# Fitting a minibinder to the surface loops of archaemetzincin

The surface covered by the binder was a patch of loops and neighbouring helices on archaemetzincin from a Candidatus Jordarchaeia archaeon. It mixed polar and charged side chains with aromatic and aliphatic ones.

Target sequence: MKPSIVLVTIGEIKGNLLERLREELSVIFYPLRVEISGTLPIPKEAYNFSRQQYNSSHFLEALKIYTTDKNSKILGITPVDLYTKGLNFIFGQATLEGNVCVISVHRLKPEFYGQAKDEKIFIERCTKEAVHELGHTFFLNHCPNPRCVMHFSNHILDTDRKSKNFCEKCQSKITEKIKSLEV

Starting binder, 66 residues: MKKIKVKYKNEETKEKVFIEINKNALEFGQIKYIEEDGLISSFLVMDDKYELLLKILKKYGVEILE

The predicted pose of the binder on its target:
């Protein structure tokens, strides 16, 4: 079976985001196929009442049921606000060498920041975060180039500043990693 | 970045401070929590956000330990 990127929703994702992500990721990770596979319920045990957020570790664990092929990358997409130990929030998280990552679209919405709804900005932000976390599943670390998608985003303005594409050095690494999947 | 250690009066106050920080999400970005033990938290904040954080802590009467 050919390796692919598998999109899994955790909770309800509205509109055309999943189809737009499939299209964008198919170009950026060419020649990997991108599939929309299924939906998981939001793990209620992940909820932290005092933070009003969900611990991402339960999301990453739940996604492991899709890791039947060692060469496939699993991207979870959730509408709820995530945190991990030691941070007040995260946009996403990946398991290094685990083939699993997750993004939260909660803080990628202009509305979260008191701004008007803007589908184009929202889809761009989601694409950047998806590519960033998938890059980690190919063993890429954070990049010091602020225009590279692998650059660490401290807040949403950092995400808006960077490209959805890998810089030249990171692109060379991702191309090598994709070749090693025998595609 | 600056380190700050605080003691919350109770869990309700801790929650209110967290919600207030989220109201200022465009300003703050990520805050790294170095240590959390019940009502005591230590965290690292960007230098230019330190005064905004102190203002929020003062609003809710939070004790600053260091």
């Amino acid at each position: 079976m050919k390796p692919s990127i598998v999109l899994v929703t955790i909770g309800e994702i509205k509109g055309n985001l999943l189809e737009r992500l499939r299209e964008e990721l198919s170009v950026i990770f060419y020649p990997l196929r991108v599939e929309i596979s299924g939906t998981l319920p939001i793990p209620k045990e992940a909820y932290n009442f005092s933070r009003q957020q969900y611990n991402s570790s339960h999301f990453l664990e739940a996604l492991k049921i899709y890791t039947t092929d060692k060469n496939s990358k699993i991207l979870g997409i959730t509408p709820v606000d995530l945190y991990t130990k030691g941070l007040n929030f995260i946009f996403g998280q990946a398991t290094l060498e685990g083939n699993v990552c997750v993004i939260s679209v909660h803080r990628l919405k202009p509305e979260f920041y008191g701004q008007a709804k803007d589908e184009k900005i929202f889809i761009e932000r989601c694409t950047k975060e998806a590519v960033h976390e998938l890059g980690h599943t190919f063993f890429l670390n954070h990049c010091p180039n602020p225009r590279c998608v692998m650059h660490f985003s401290n807040h949403i303005l950092d995400t808006d500043r960077k490209s959805k594409n890998f810089c030249e050095k990171c692109q060379s690494k991702i191309t090598e990693k994709i070749k090693s999947l025998e595609v | 970045m600056k380190k700050i250690k605080v003691k919350y009066k109770n869990e309700e106050t801790k929650e209110k401070v967290f919600i207030e920080i989220n109201k200022n999400a465009l300003e703050f970005g990520q805050i790294k929590y170095i240590e959390e033990d019940g009502l005591i938290s230590s965290f690292l904040v960007m230098d230019d956000k330190y005064e905004l954080l102190l203002k929020i802590l003062k609003k809710y009467g939070v004790e600053i330990l260091e």

All structures and binding effects here were computed, and would need testing by experiment. Each design added a pair of script-chosen binder mutations to the running best, initially the starting binder.

## Alanine 25 to serine, lysine 49 to arginine

This design underperformed the starting binder in silico. It added a hydroxyl to the first helix and exchanged basic side chains in the second. Neither binder could be placed reliably on the target, so contacts offered no explanation.

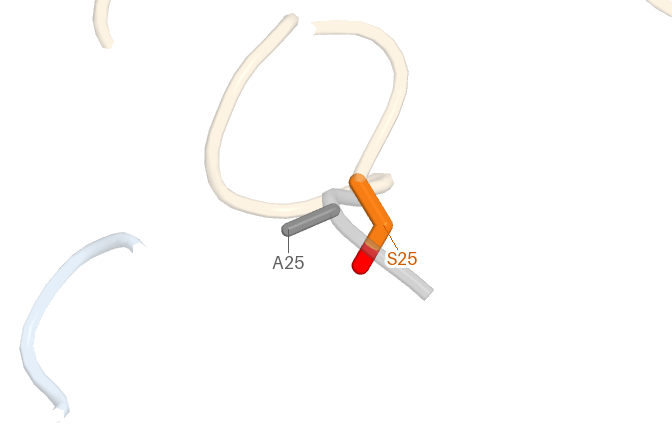
Alanine 25 to serine, with the old binder overlaid on the new pose (old side chain gray, new orange; target residues, otherwise blue, are too distant to draw). Throughout, dashed lines are the polar contacts of just the one model drawn; the text goes by what most predictions agree on, which may be fewer bonds.

## Glutamine 30 to valine, isoleucine 31 to asparagine

The predicted effect was negative. The mutations reversed the order of polar and hydrophobic side chains in a binder loop, and the binding mode remained uncertain.

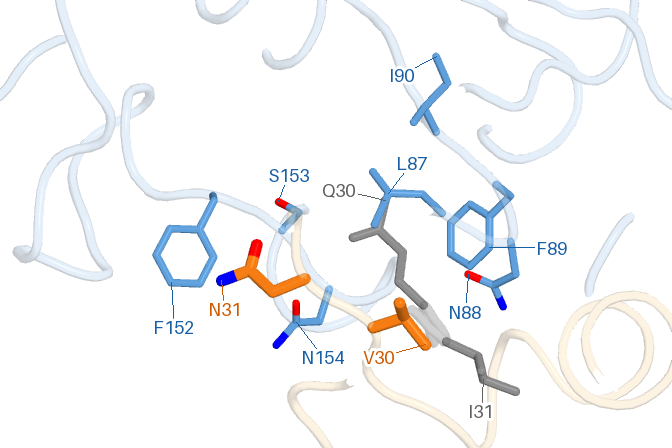
Glutamine 30 to valine and isoleucine 31 to asparagine, near target Asn88, Phe89 and Asn154.

## Glutamine 30 to isoleucine, isoleucine 31 to arginine

This pair was predicted to diminish binding. The same loop lost an amide and gained a positive charge, again without a dependable placement to interpret.

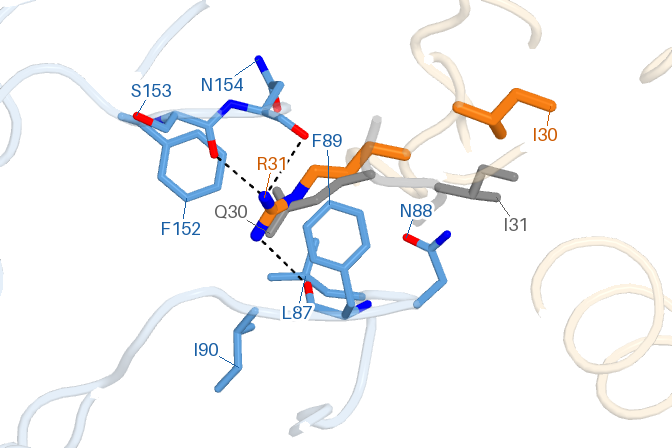
Glutamine 30 to isoleucine and isoleucine 31 to arginine, near target Asn88, Phe89 and Phe152.

## Glycine 29 to arginine, isoleucine 31 to valine

The design was predicted to bind more weakly. Replacing glycine restricts a loop's backbone, but the model was too uncertain to show whether that mattered.

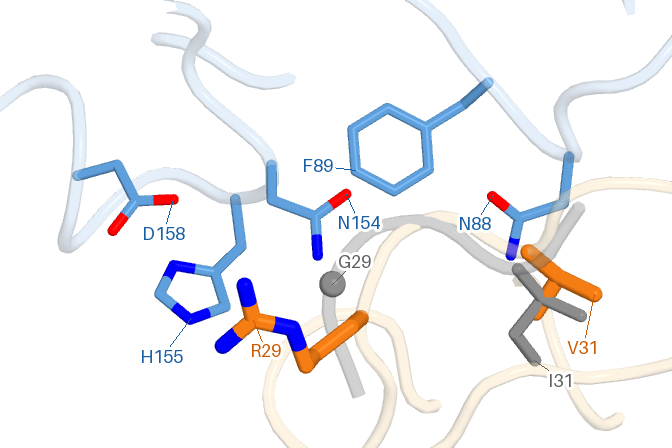
Glycine 29 to arginine and isoleucine 31 to valine, near target Asn88, His155 and Asp158.

## Glycine 29 to leucine, tyrosine 33 to asparagine

These mutations also underperformed in silico, leaving the starting binder as the running best. The loop gained bulk and the second strand lost an aromatic ring, but no convincing complex emerged.

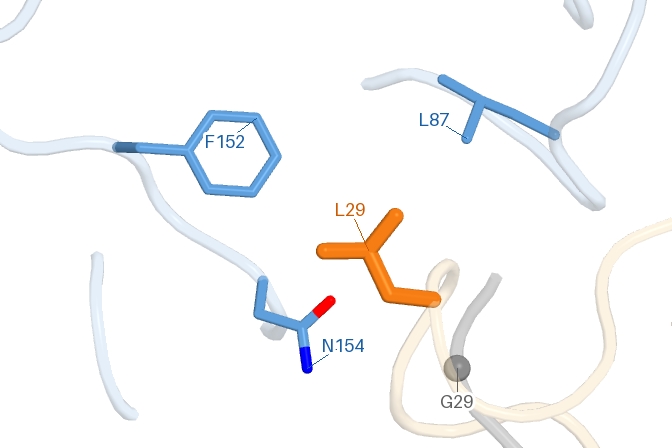
Glycine 29 to leucine near target Leu87, Phe152 and Asn154, with the old binder overlaid on the new pose.

## Tyrosine 33 to valine, serine 42 to alanine

The modelled interface improved greatly, and this design became the running best. The binder now had a well-defined position, with its Val33 making a backbone-to-backbone hydrogen bond to target Gly86 and resting against target Leu87 and Asn88.

Valine's β-branched side chain favors strand geometry and plausibly fitted this loop better than tyrosine. Binder Ala42, in the third strand, made no consistent target contact, though it might have helped through the fold.

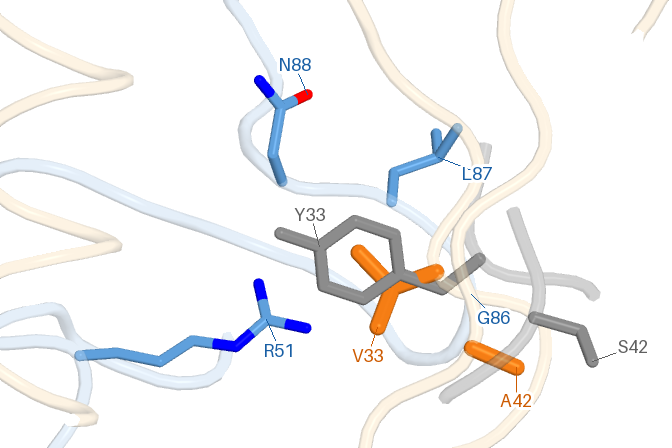
Tyrosine 33 to valine and serine 42 to alanine, with target Arg51, Gly86, Leu87 and Asn88.

## Glutamine 30 to glutamate, valine 33 to methionine

The predicted effect was strongly negative, and the binder lost its defined position. Its Gln30 had lain against target Phe89 and hydrogen-bonded to that residue's backbone, while pairing main chains with target Asn154. Glutamate cannot donate a side-chain hydrogen bond as glutamine can, and methionine lacks valine's compact branching. Either mutation could have been responsible.

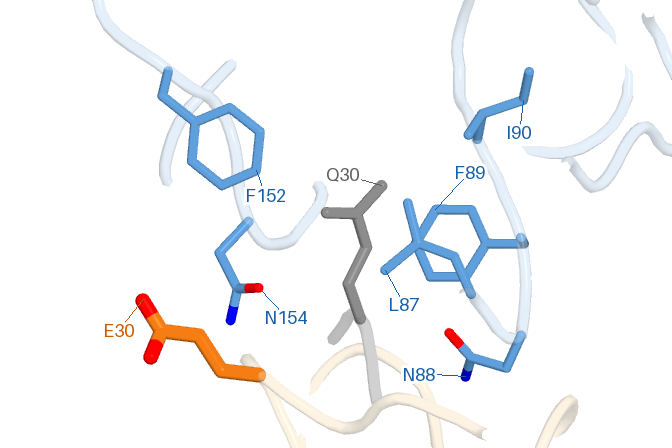
Glutamine 30 to glutamate near target Phe89, Phe152 and Asn154, with the variant overlaid on the earlier pose.

## Lysine 14 to serine, isoleucine 31 to phenylalanine

This design was predicted to bind more tightly, and both mutations were carried forward. In the binder's first helix, Ser14 hydrogen-bonded to target Ser50, which lysine had only leaned against. Binder Phe31 kept isoleucine's backbone hydrogen bonds and packing with target Asn88. The gain might have come from the new polar contact, a ring better suited to the asparagine's flat amide, or both.

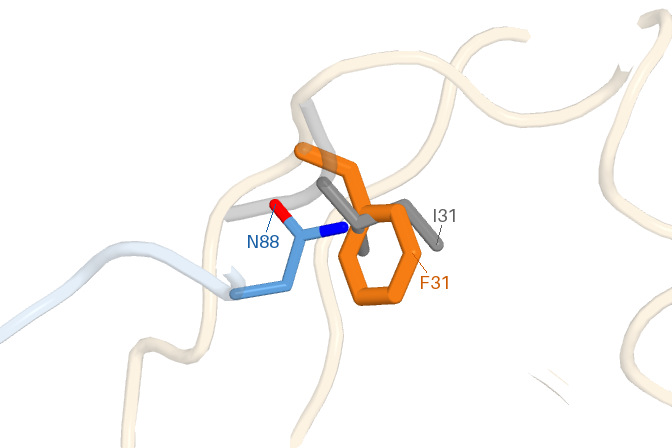
Isoleucine 31 to phenylalanine beside target Asn88.

## Glutamate 11 to serine, phenylalanine 31 to glutamine

The pair underperformed severely in silico, with no reliable placement remaining. Binder Glu11 had only grazed target Ser50, whereas binder Phe31 had been closely engaged with target Asn88. Losing the ring therefore seemed the likelier cause, although it was not tested alone.

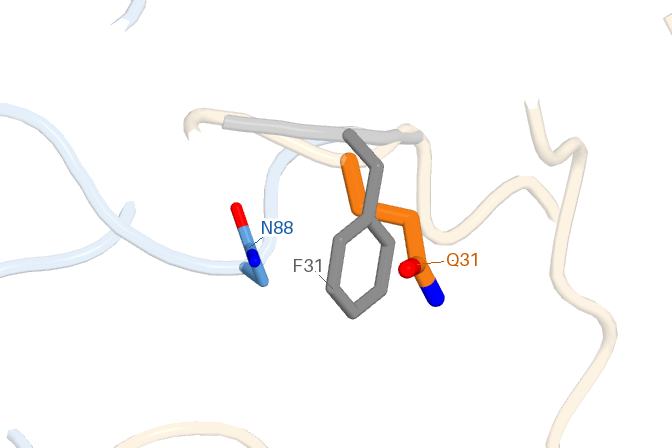
Phenylalanine 31 to glutamine beside target Asn88.

## Glycine 29 to asparagine, glutamate 36 to glutamine

The modelled interface deteriorated sharply. Binder Gly29's backbone hydrogen bond to target Asn88 gave way to asparagine packing against target His155. Neutralizing binder Glu36, in the second strand, removed its salt bridge to target Arg51, and binder Ser14 lost its bond to target Ser50.

Binder Glu35 took over the salt bridge, while binder Glu15 and Leu26 gained backbone hydrogen bonds to target Ser50 and His155, respectively. These new contacts apparently did not compensate.

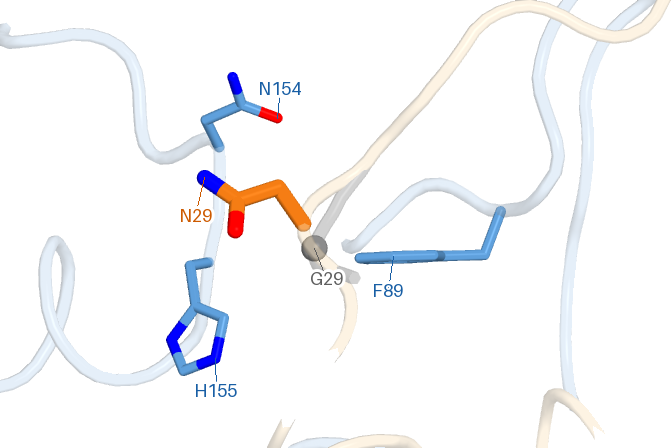
Glycine 29 to asparagine near target Phe89, Asn154 and His155.

## Glycine 29 to serine, valine 33 to methionine

These mutations were predicted to diminish binding drastically. Binder Gly29 and Val33 had supplied backbone hydrogen bonds to target Asn88 and Gly86, respectively, and now the whole placement became uncertain. Even a small side chain at position 29 might have disturbed the loop, but methionine 33 had also featured in an earlier large loss.

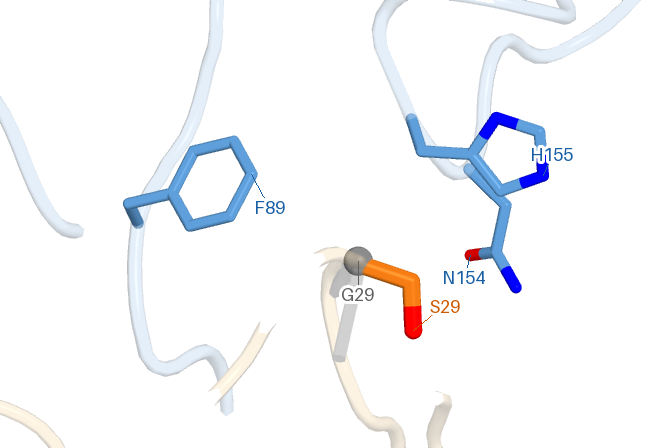
Glycine 29 to serine near target Phe89, Asn154 and His155.

## Isoleucine 19 to glutamate, glutamate 36 to aspartate

Predicted binding was essentially unchanged, so the running best stayed. Binder Asp36 preserved the salt bridge to target Arg51, suggesting that charge mattered more than reach. Binder Glu19 only brushed target Gln52, where isoleucine had packed. Contacts from binder Ala25 to target Tyr113 and binder Gln30's packing against target Asn154 also disappeared, without evident net cost.

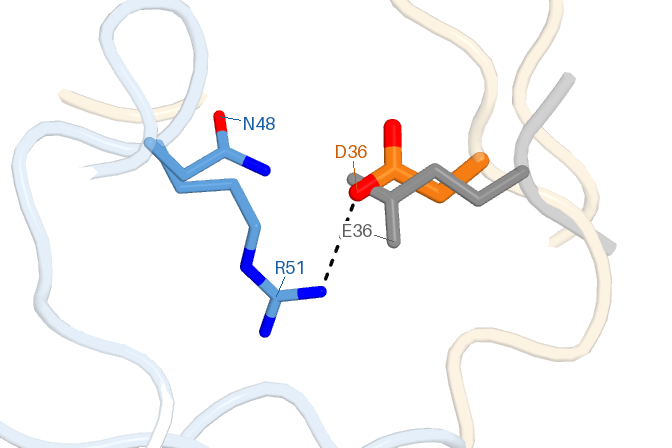
Glutamate 36 to aspartate near target Asn48 and Arg51.

## Isoleucine 19 to valine, glutamine 30 to tyrosine

This design was predicted to bind far more weakly. Binder Gln30 had nestled among target Leu87, Phe89, Phe152 and Asn154. Tyrosine additionally reached target Ile90 and Ser153, but hydrogen-bonded to the target backbone at Phe91 instead of Phe89.

Binder Val19 scarcely reached target Gln52, a loosening tolerated in the previous design. That cast suspicion on tyrosine, whose extra contacts perhaps could not replace glutamine's particular fit.

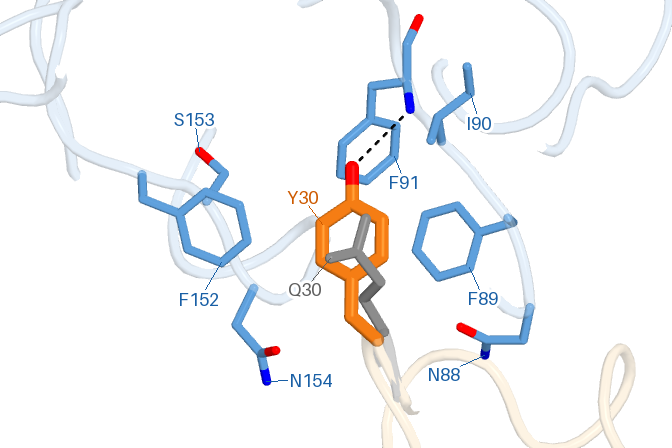
Glutamine 30 to tyrosine near target Phe89, Ile90, Phe91 and Phe152.

## Glutamate 11 to histidine, phenylalanine 31 to tryptophan

The predicted effect was large and negative. Binder His11 turned a marginal contact with target Ser50 into a hydrogen bond, and binder Trp31 retained the interactions with target Asn88, but binder Gln30 lost contact with target Leu87. The bigger ring might have nudged the loop, though the contacts hardly explained so large a drop.

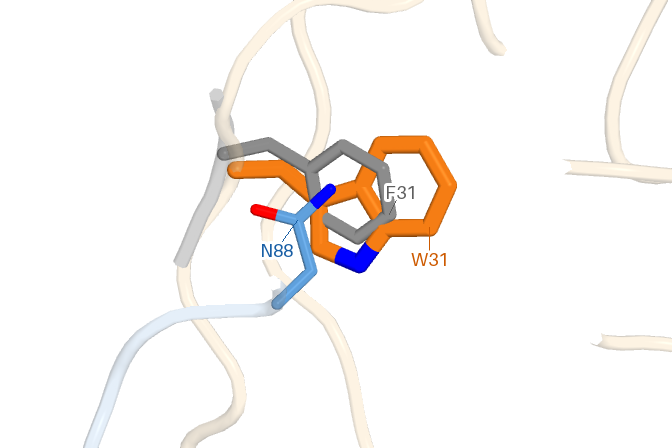
Phenylalanine 31 to tryptophan beside target Asn88.

## Isoleucine 19 to alanine, valine 33 to isoleucine

This design outperformed the running best in silico and replaced it. Binder Ile33 kept the backbone bond to target Gly86 and the packing against target Asn88. It also reached target Leu87, which valine had no longer contacted in the preceding best, so an extra carbon with branching preserved plausibly helped.

Binder Ala19 made only glancing contact with target Gln52, and binder Ala25 and Leu26 stopped packing against target Tyr113, suggesting that those contacts were dispensable.

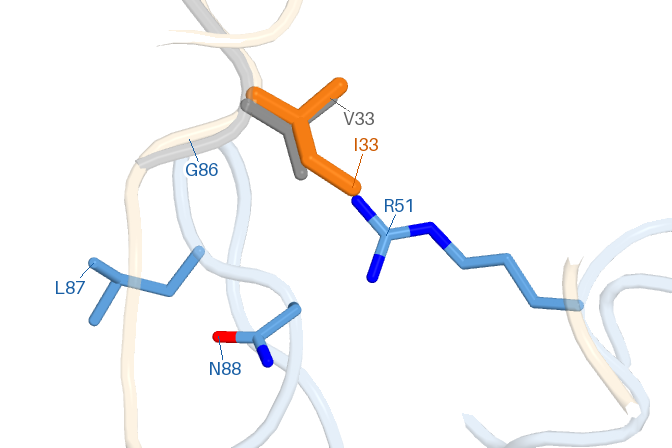
Valine 33 to isoleucine near target Arg51, Gly86, Leu87 and Asn88.

## Serine 14 to tyrosine, leucine 26 to glutamine

The modelled interface deteriorated. Binder Tyr14 traded serine's hydrogen bond for packing against target Ser50 and Arg51, and binder Glu36 lost its salt bridge. Further along the first helix, Gln26 met target Tyr113, replacing leucine's hydrophobic contact with target Leu157.

Binder Glu11 gained a hydrogen bond to target Ser50, and binder Phe18 reached target Gln53 and Asn88, but the losses seemed to weigh more.

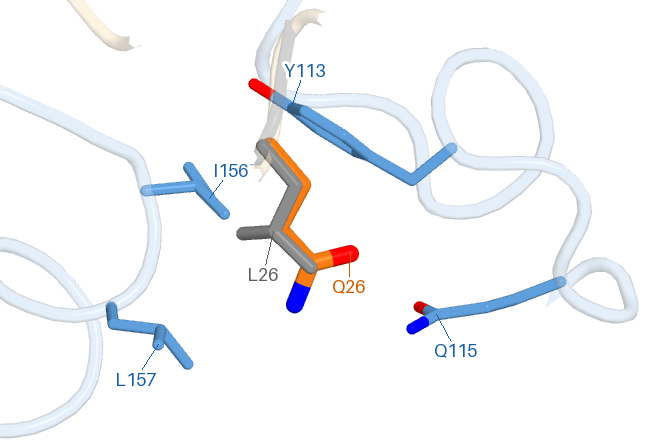
Leucine 26 to glutamine near target Tyr113, Gln115, Ile156 and Leu157.

## Alanine 19 to lysine, isoleucine 33 to serine

The pair was predicted to diminish binding greatly. Binder Lys19 made fuller contact with target Gln52, and the salt bridge to target Arg51 passed from binder Glu36 to Glu35. Binder Ser33 kept the contacts with target Gly86 and Asn88 and added a backbone hydrogen bond to target Arg51, but lost target Leu87. Giving up a hydrophobic, strand-favoring side chain was a plausible cause, although lysine could have contributed.

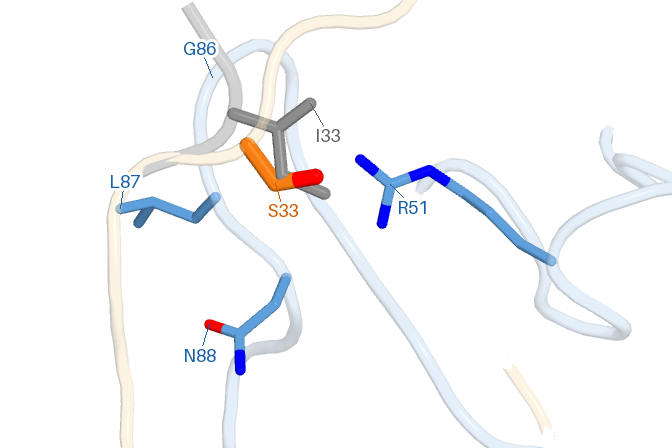
Isoleucine 33 to serine near target Arg51, Gly86, Leu87 and Asn88.

## The overall best design

The best design came from isoleucine 19 to alanine and valine 33 to isoleucine, and also carried Ser14, Phe31 and Ala42. It far outperformed the starting binder in silico, with a confidently modelled interface.

Final sequence: MKKIKVKYKNEETSEKVFAEINKNALEFGQFKIIEEDGLISAFLVMDDKYELLLKILKKYGVEILE

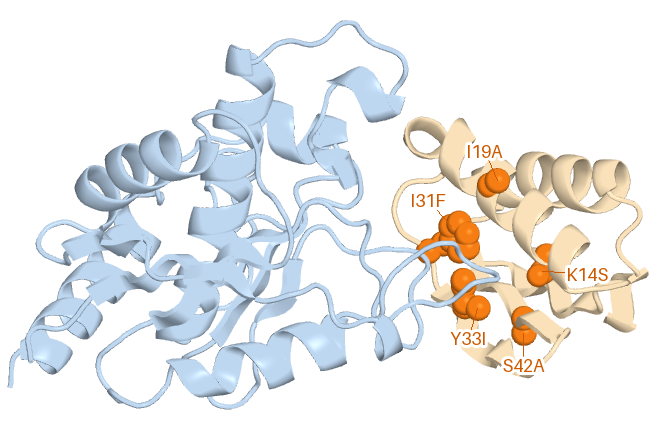
The whole final complex, with the target pale blue, the binder pale orange and side chains that differ from the start as orange spheres.

## What this target wants from a binder

The predictions favored a binder loop and strand whose backbone hydrogen-bonded to target Gly86, Asn88 and Asn154. In that segment they preferred glycine at binder position 29, glutamine at 30 to reach the backbone of target Phe89, phenylalanine at 31 against target Asn88, and a β-branched hydrophobic residue at 33 beside target Leu87.

Around this core, the models favored an acidic residue at binder position 36 for target Arg51, a small hydrogen-bonding side chain at 14 for target Ser50, and leucine at 26 for target Leu157. Position 19 needed little bulk. Binder Phe18 against target Arg51 and binder Asn22 hydrogen-bonded to target Arg107 were never varied.

The predictions argued against replacing binder Gly29 or Gln30, against glutamine or tryptophan at 31, and against tyrosine, methionine or small polar residues at 33. Because mutations came in pairs, each preference remained an inference. Extra contacts often accompanied weaker predicted binding when the central ones were disturbed.